Interviewer: The target is an oxidoreductase from Pirellulaceae.

Target sequence: MNSLQLRSATRERNRCSYWDYYVDDRRLADVLDVGDFIPPIGWLGSVTELHFLSMLLRAADGDLSGNRAPLFVCAECADYGCGVLSCNIDRTYEGIVWRDFGMQTDYDDELIVDDRYRDRIYTFDPTEYYRTFSGHYDLAKSGG

Starting antibody Fv: VH: QVQLQQSGAELVRPGTSVKISCKASGYDFTLTIIGWVKQRPGHGLEWIGDIDNNDGKTNYNEKFKGKATLTADTSSSTAYMQLSSLTSEDSAVYFCATIVEGLTYWGQGTTLTVSS VL: DIQMTQSSSSFSVSLGDRTTITCKASEDISNKLAWFQQKPGNAPRLLISGATTLGTGVPSRFSGSGSGKDYTLSITSLQTEDVATYYCQQLSKLPFTFGGGTKLEIK

Designer: Every structure and every shift in binding discussed here comes from computation, not measurement.

Interviewer: Numbering each chain sequentially, with H: for heavy, L: for light and no prefix for the target, the first candidate is H:Leu31→Ser. This CDR-H1 leucine rests against Thr127. What happens?

Designer: It is predicted to bind worse, with no reliable pose. Serine is small and polar, so it probably covers less of the target's helix.

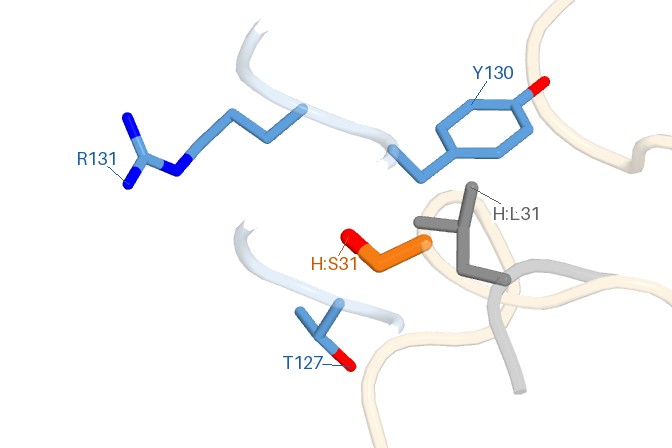
H:Leu31→Ser near Thr127, Tyr130 and Arg131, with the old side chain gray, the new one orange and target residues blue. These views use one predicted model apiece and draw its polar contacts as dashes; the text counts only contacts that most of the models share.

Interviewer: What about H:Asp52→Asn in CDR-H2? The aspartate packs against Arg91 and Tyr130, forming a salt bridge to the former and a hydrogen bond to the latter.

Designer: Predicted binding is worse, and the pose is uncertain. Asparagine has a similar shape but no charge, so the missing salt bridge is the likely cost.

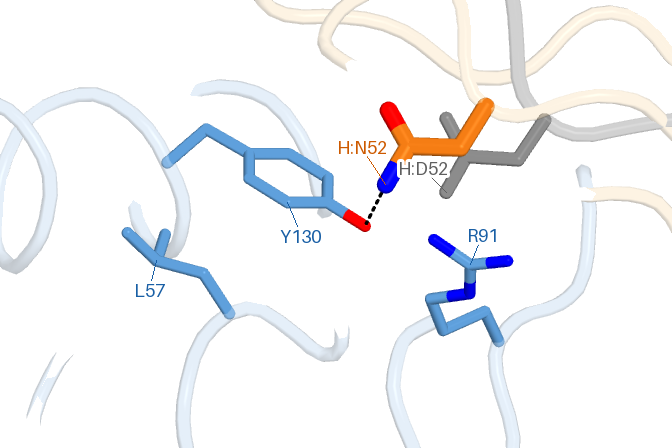
H:Asp52→Asn near Leu57, Arg91 and Tyr130.

Interviewer: Next, H:Gly102→His comes with L:Leu91→Ile. The CDR-H3 glycine's backbone hydrogen-bonds to Asp125, and the CDR-L3 leucine touches Glu94.

Designer: The pair is predicted to bind worse, without a dependable pose. Histidine might crowd the loop, or isoleucine's branching might fit poorly, but I cannot separate them.

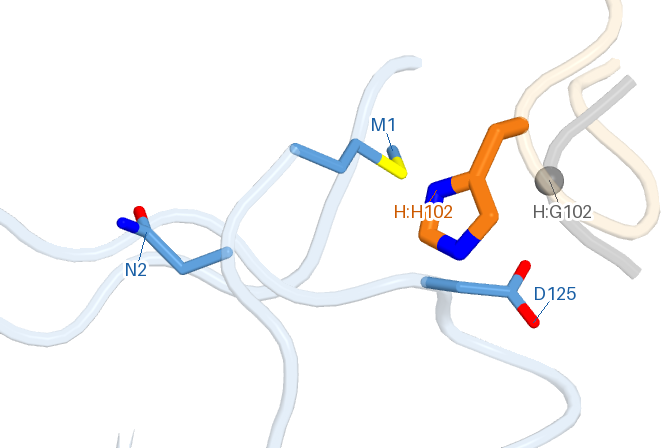
H:Gly102→His near Met1, Asn2 and Asp125, with the candidate laid onto the parent's pose.

Interviewer: And L:Phe96→Tyr? That CDR-L3 ring lies against Thr92 and Glu94.

Designer: This is predicted to bind worse, and its placement is unclear. Tyrosine adds only a hydroxyl, which suggests the site dislikes extra polarity or length.

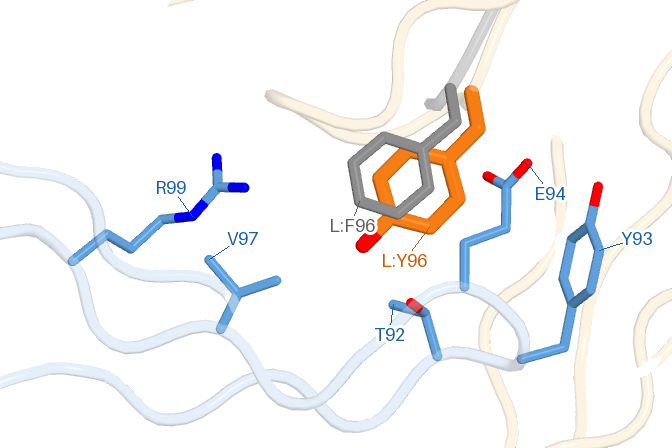
L:Phe96→Tyr near Thr92, Tyr93, Glu94, Val97 and Arg99, with the candidate laid onto the parent's pose.

Interviewer: How does H:Asp55→Thr fare? This CDR-H2 aspartate also forms a salt bridge with Arg91.

Designer: The prediction is worse binding, with no settled pose. Threonine is neutral, so the loop probably attracts the arginine less.

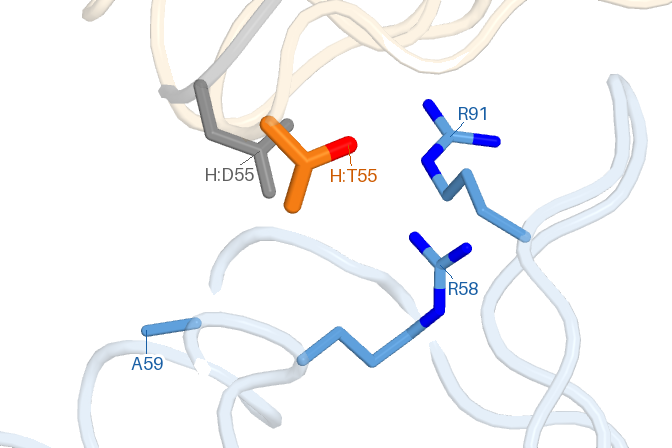
H:Asp55→Thr near Arg58, Ala59 and Arg91.

Interviewer: Then there is H:Asp50→Leu in CDR-H2. The aspartate contacts Thr92 and Tyr93 and hydrogen-bonds to the Tyr93 backbone.

Designer: It is predicted to bind far worse, and no trustworthy pose emerges. Leucine's side chain cannot hydrogen-bond, which may leave the target's backbone covered without a polar partner.

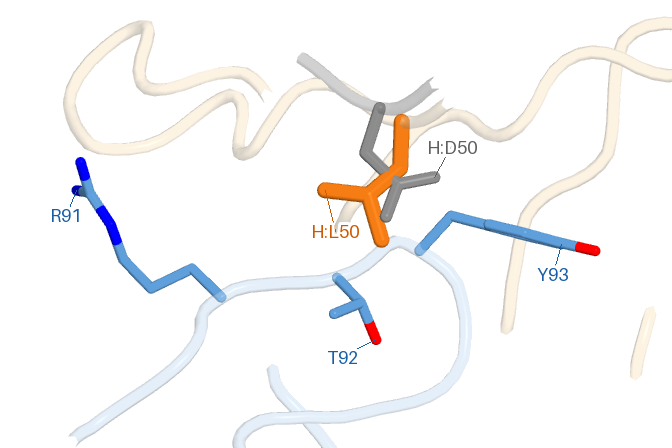
H:Asp50→Leu near Arg91, Thr92 and Tyr93, with the candidate laid onto the parent's pose.

Interviewer: Suppose H:Leu31→Val joins L:Phe96→Lys. The leucine touches Thr127, and the phenylalanine touches Thr92 and Glu94.

Designer: Together they are predicted to bind far worse, leaving the pose in doubt. Valine has less reach, and lysine replaces a flat nonpolar surface with a flexible, charged chain. Either could be responsible.

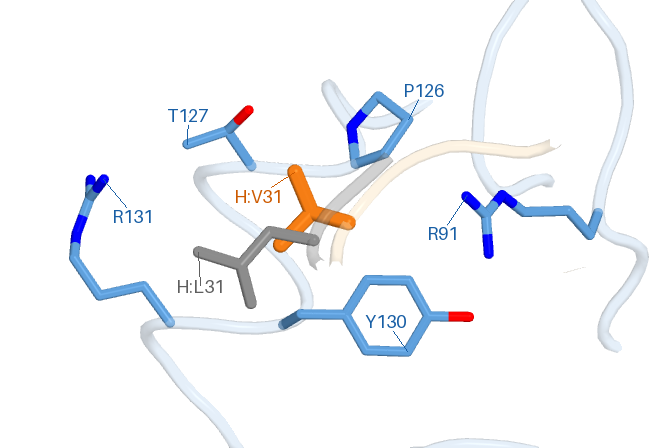
H:Leu31→Val near Arg91, Pro126, Thr127, Tyr130 and Arg131.

Interviewer: What does H:Gly102→Leu do, where the backbone bonds to Asp125?

Designer: Binding is predicted to be worse, with no firm pose. Taken with the histidine candidate, this suggests the loop has little room for bulk or needs glycine's flexibility. The starting design remains the parent.

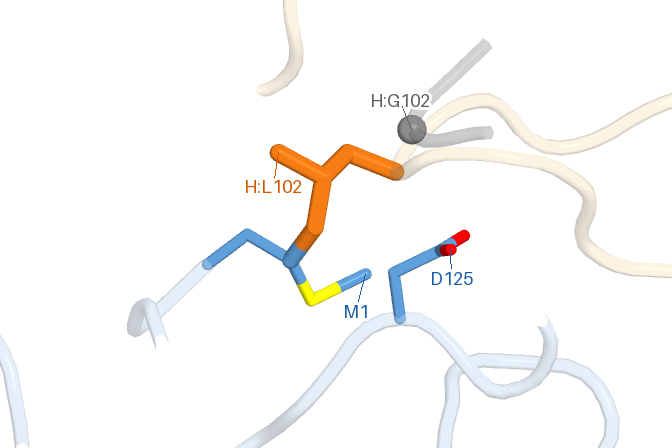
H:Gly102→Leu near Met1 and Asp125.

Interviewer: Now H:Ile33→Phe in CDR-H1. The isoleucine packs against Arg91, Thr92, Tyr93 and Pro126.

Designer: This candidate is predicted to bind better and becomes the parent. The pose shifts, with phenylalanine on Arg91, Thr92 and Tyr93 but off Pro126. H:Thr30 gains a backbone hydrogen bond to Arg91, H:Leu31 reaches Tyr130, and H:Ile99 meets Tyr93. Meanwhile, H:Asp50 loses Thr92 and its bond to the Tyr93 backbone, and H:Asp52 stops packing against Arg91. The broad ring probably seats the antibody more favorably along this strand and loop.

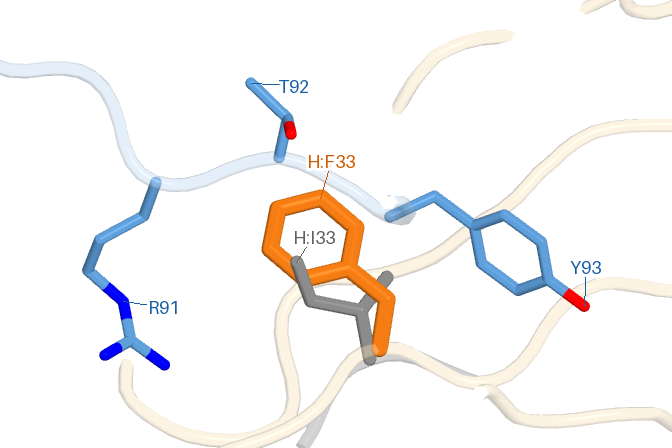
H:Ile33→Phe near Arg91, Thr92 and Tyr93, with the earlier binder laid onto the candidate's pose.

Interviewer: What about H:Thr32→Tyr with H:Glu101→Gly? The CDR-H1 threonine only grazes Arg91. The CDR-H3 glutamate now lies against Asp125 and bonds to it through the backbone.

Designer: The pair is predicted to bind far better and is carried forward as the parent. Tyrosine packs against Asp125 and Pro126, and hydrogen-bonds to Asp125 and Thr127, including the Thr127 backbone. Glycine keeps the bond to Asp125, and H:Leu31 gains a backbone bond to Arg91. Tyrosine's ring and hydroxyl appear to suit the start of this helix, although this candidate alone cannot divide the credit.

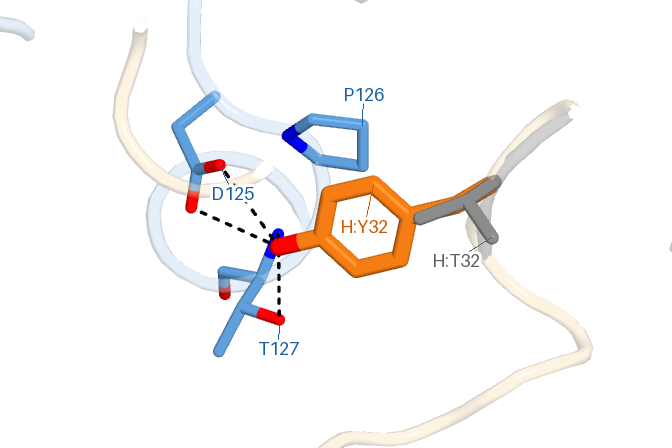
H:Thr32→Tyr near Asp125, Pro126 and Thr127.

Interviewer: And H:Tyr32→Thr alone, replacing the ring that contacts Asp125, Pro126 and Thr127?

Designer: That is predicted to bind far worse, and the pose becomes unreliable. Since H:Gly101 stays, this isolates the tyrosine as important. Threonine also has a hydroxyl, but is probably too short to reach the same partners.

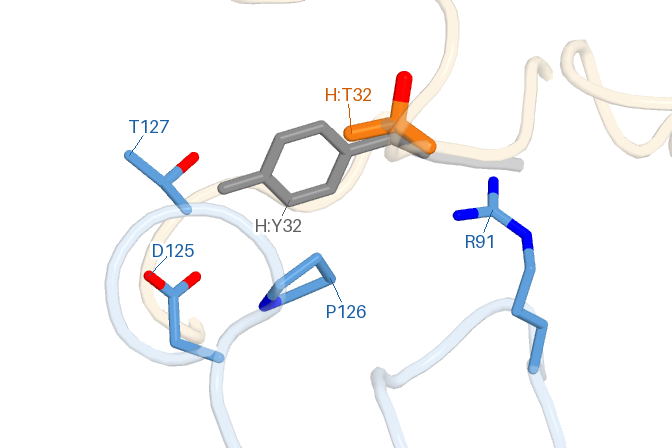
H:Tyr32→Thr near Arg91, Asp125, Pro126 and Thr127.

Interviewer: Next is H:Leu31→Glu with H:Thr98→Trp. The leucine packs against Pro126 and Tyr130, with its backbone bonded to Arg91. The CDR-H3 threonine just brushes Tyr93.

Designer: Far worse binding is predicted, with no convincing pose. Glutamate puts charge against largely nonpolar rings, and tryptophan may be too big for its place. Their effects cannot be told apart.

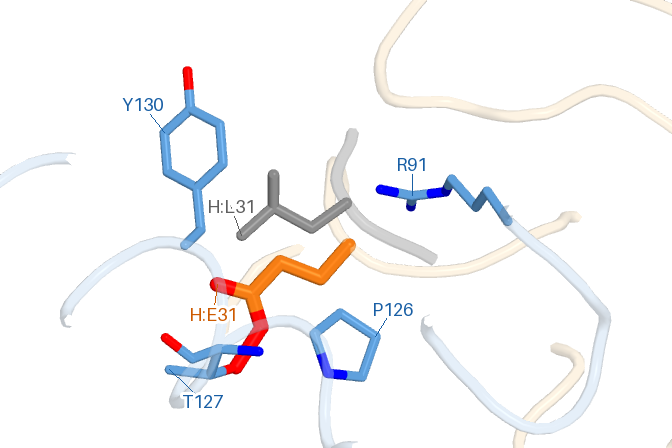
H:Leu31→Glu near Arg91, Pro126, Thr127 and Tyr130.

Interviewer: How about H:Phe33→Trp with L:Leu91→His? The phenylalanine covers Arg91, Thr92 and Tyr93, and the leucine now rests on Tyr93.

Designer: This candidate is predicted to bind worse. Tryptophan keeps the packing and adds hydrogen bonds to the Arg91 and Thr92 backbone, while histidine only skims Tyr93 and Glu94. H:Leu31 picks up Thr127 and L:Phe96 picks up Glu94. However, H:Ile99 leaves Glu94, and L:Lys32 loses its salt bridge to Glu94 and its hydrogen bond to Thr123. Those losses may outweigh the gains, and either change could cause them.

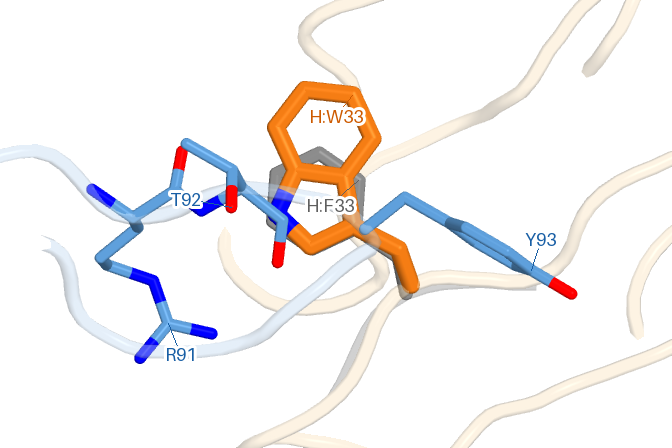
H:Phe33→Trp near Arg91, Thr92 and Tyr93.

Interviewer: What follows from H:Gly101→Asp, where the glycine's backbone bonds to Asp125?

Designer: Predicted binding is about the same, so the parent stays. The backbone bond survives, and H:Leu31 gains contact with Thr127. The new negative charge sits near Asp125 and Glu128 at no evident net cost, which suggests the backbone matters more than the side chain here.

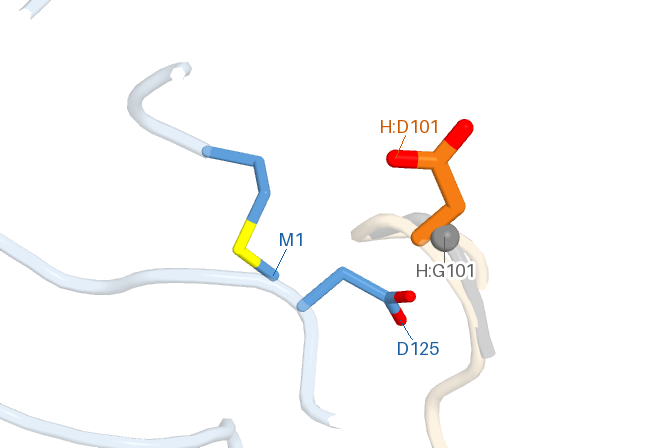
H:Gly101→Asp near Met1 and Asp125.

Interviewer: And H:Thr30→Leu with H:Asp52→Glu? The CDR-H1 threonine now makes only slight contact with Arg91, while the aspartate forms a salt bridge with it.

Designer: They are predicted to bind far worse. Glutamate keeps the bridge and packs against Arg91, and the leucine's backbone bonds to the same arginine. H:Leu31 gains Thr127 and H:Ala97 gains a backbone bond to Tyr93, but H:Trp47 loses Tyr93 and H:Asn54 loses Arg91. The longer side chains may displace their neighbors, though the contacts do not explain so large a drop or single out either change.

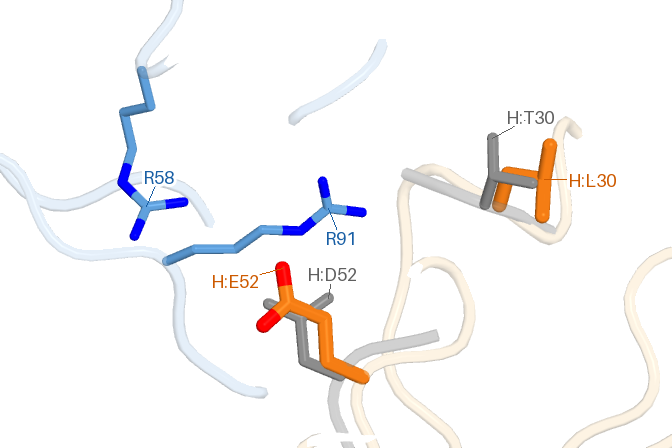
H:Asp52→Glu and H:Thr30→Leu near Arg58 and Arg91.

Interviewer: Which design comes out best overall?

Designer: The one carrying H:Thr32→Tyr, H:Ile33→Phe and H:Glu101→Gly. It is predicted to bind far better than the start, with a confidently modelled interface.

Final sequence: VH: QVQLQQSGAELVRPGTSVKISCKASGYDFTLYFIGWVKQRPGHGLEWIGDIDNNDGKTNYNEKFKGKATLTADTSSSTAYMQLSSLTSEDSAVYFCATIVGGLTYWGQGTTLTVSS VL: DIQMTQSSSSFSVSLGDRTTITCKASEDISNKLAWFQQKPGNAPRLLISGATTLGTGVPSRFSGSGSGKDYTLSITSLQTEDVATYYCQQLSKLPFTFGGGTKLEIK

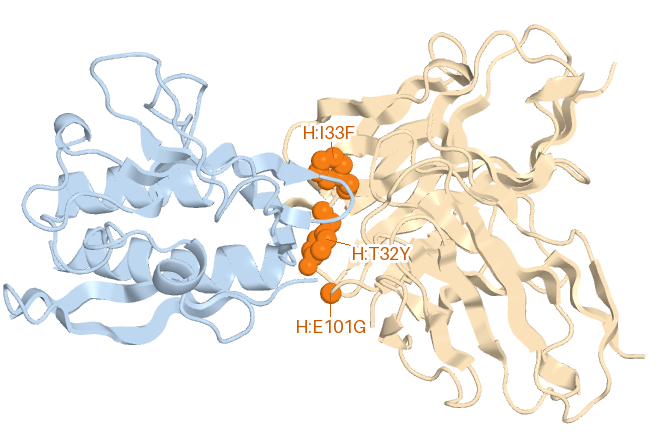
The whole final complex, with the target pale blue, the binder pale orange and side chains that differ from the start as orange spheres.

Interviewer: So what does this target want from a binder?

Designer: The predictions favor aromatic rings in CDR-H1: H:Tyr32 to pack and hydrogen-bond from Asp125 to Thr127, and H:Phe33 to cover Arg91 through Tyr93. Beside them, H:Leu31 supplies a nonpolar surface for Pro126 and Tyr130.

They also favor surrounding Tyr93 with the mostly hydrophobic side chains of H:Trp47, H:Ile99, L:Leu91 and L:Phe96, and pairing charges, H:Asp52 with Arg91 and L:Lys32 with Glu94. H:Gly101 meets Asp125 through its backbone, and aspartate serves about as well there.

The changes to avoid are shrinking H:Leu31 or H:Tyr32, adding polarity at L:Phe96, putting bulk at H:Gly102, and neutralizing H:Asp50, H:Asp52 or H:Asp55, though several of these were tried only before the pose shifted. Extra hydrogen bonds alone do not ensure better predicted binding, especially when the packing around Tyr93 loosens.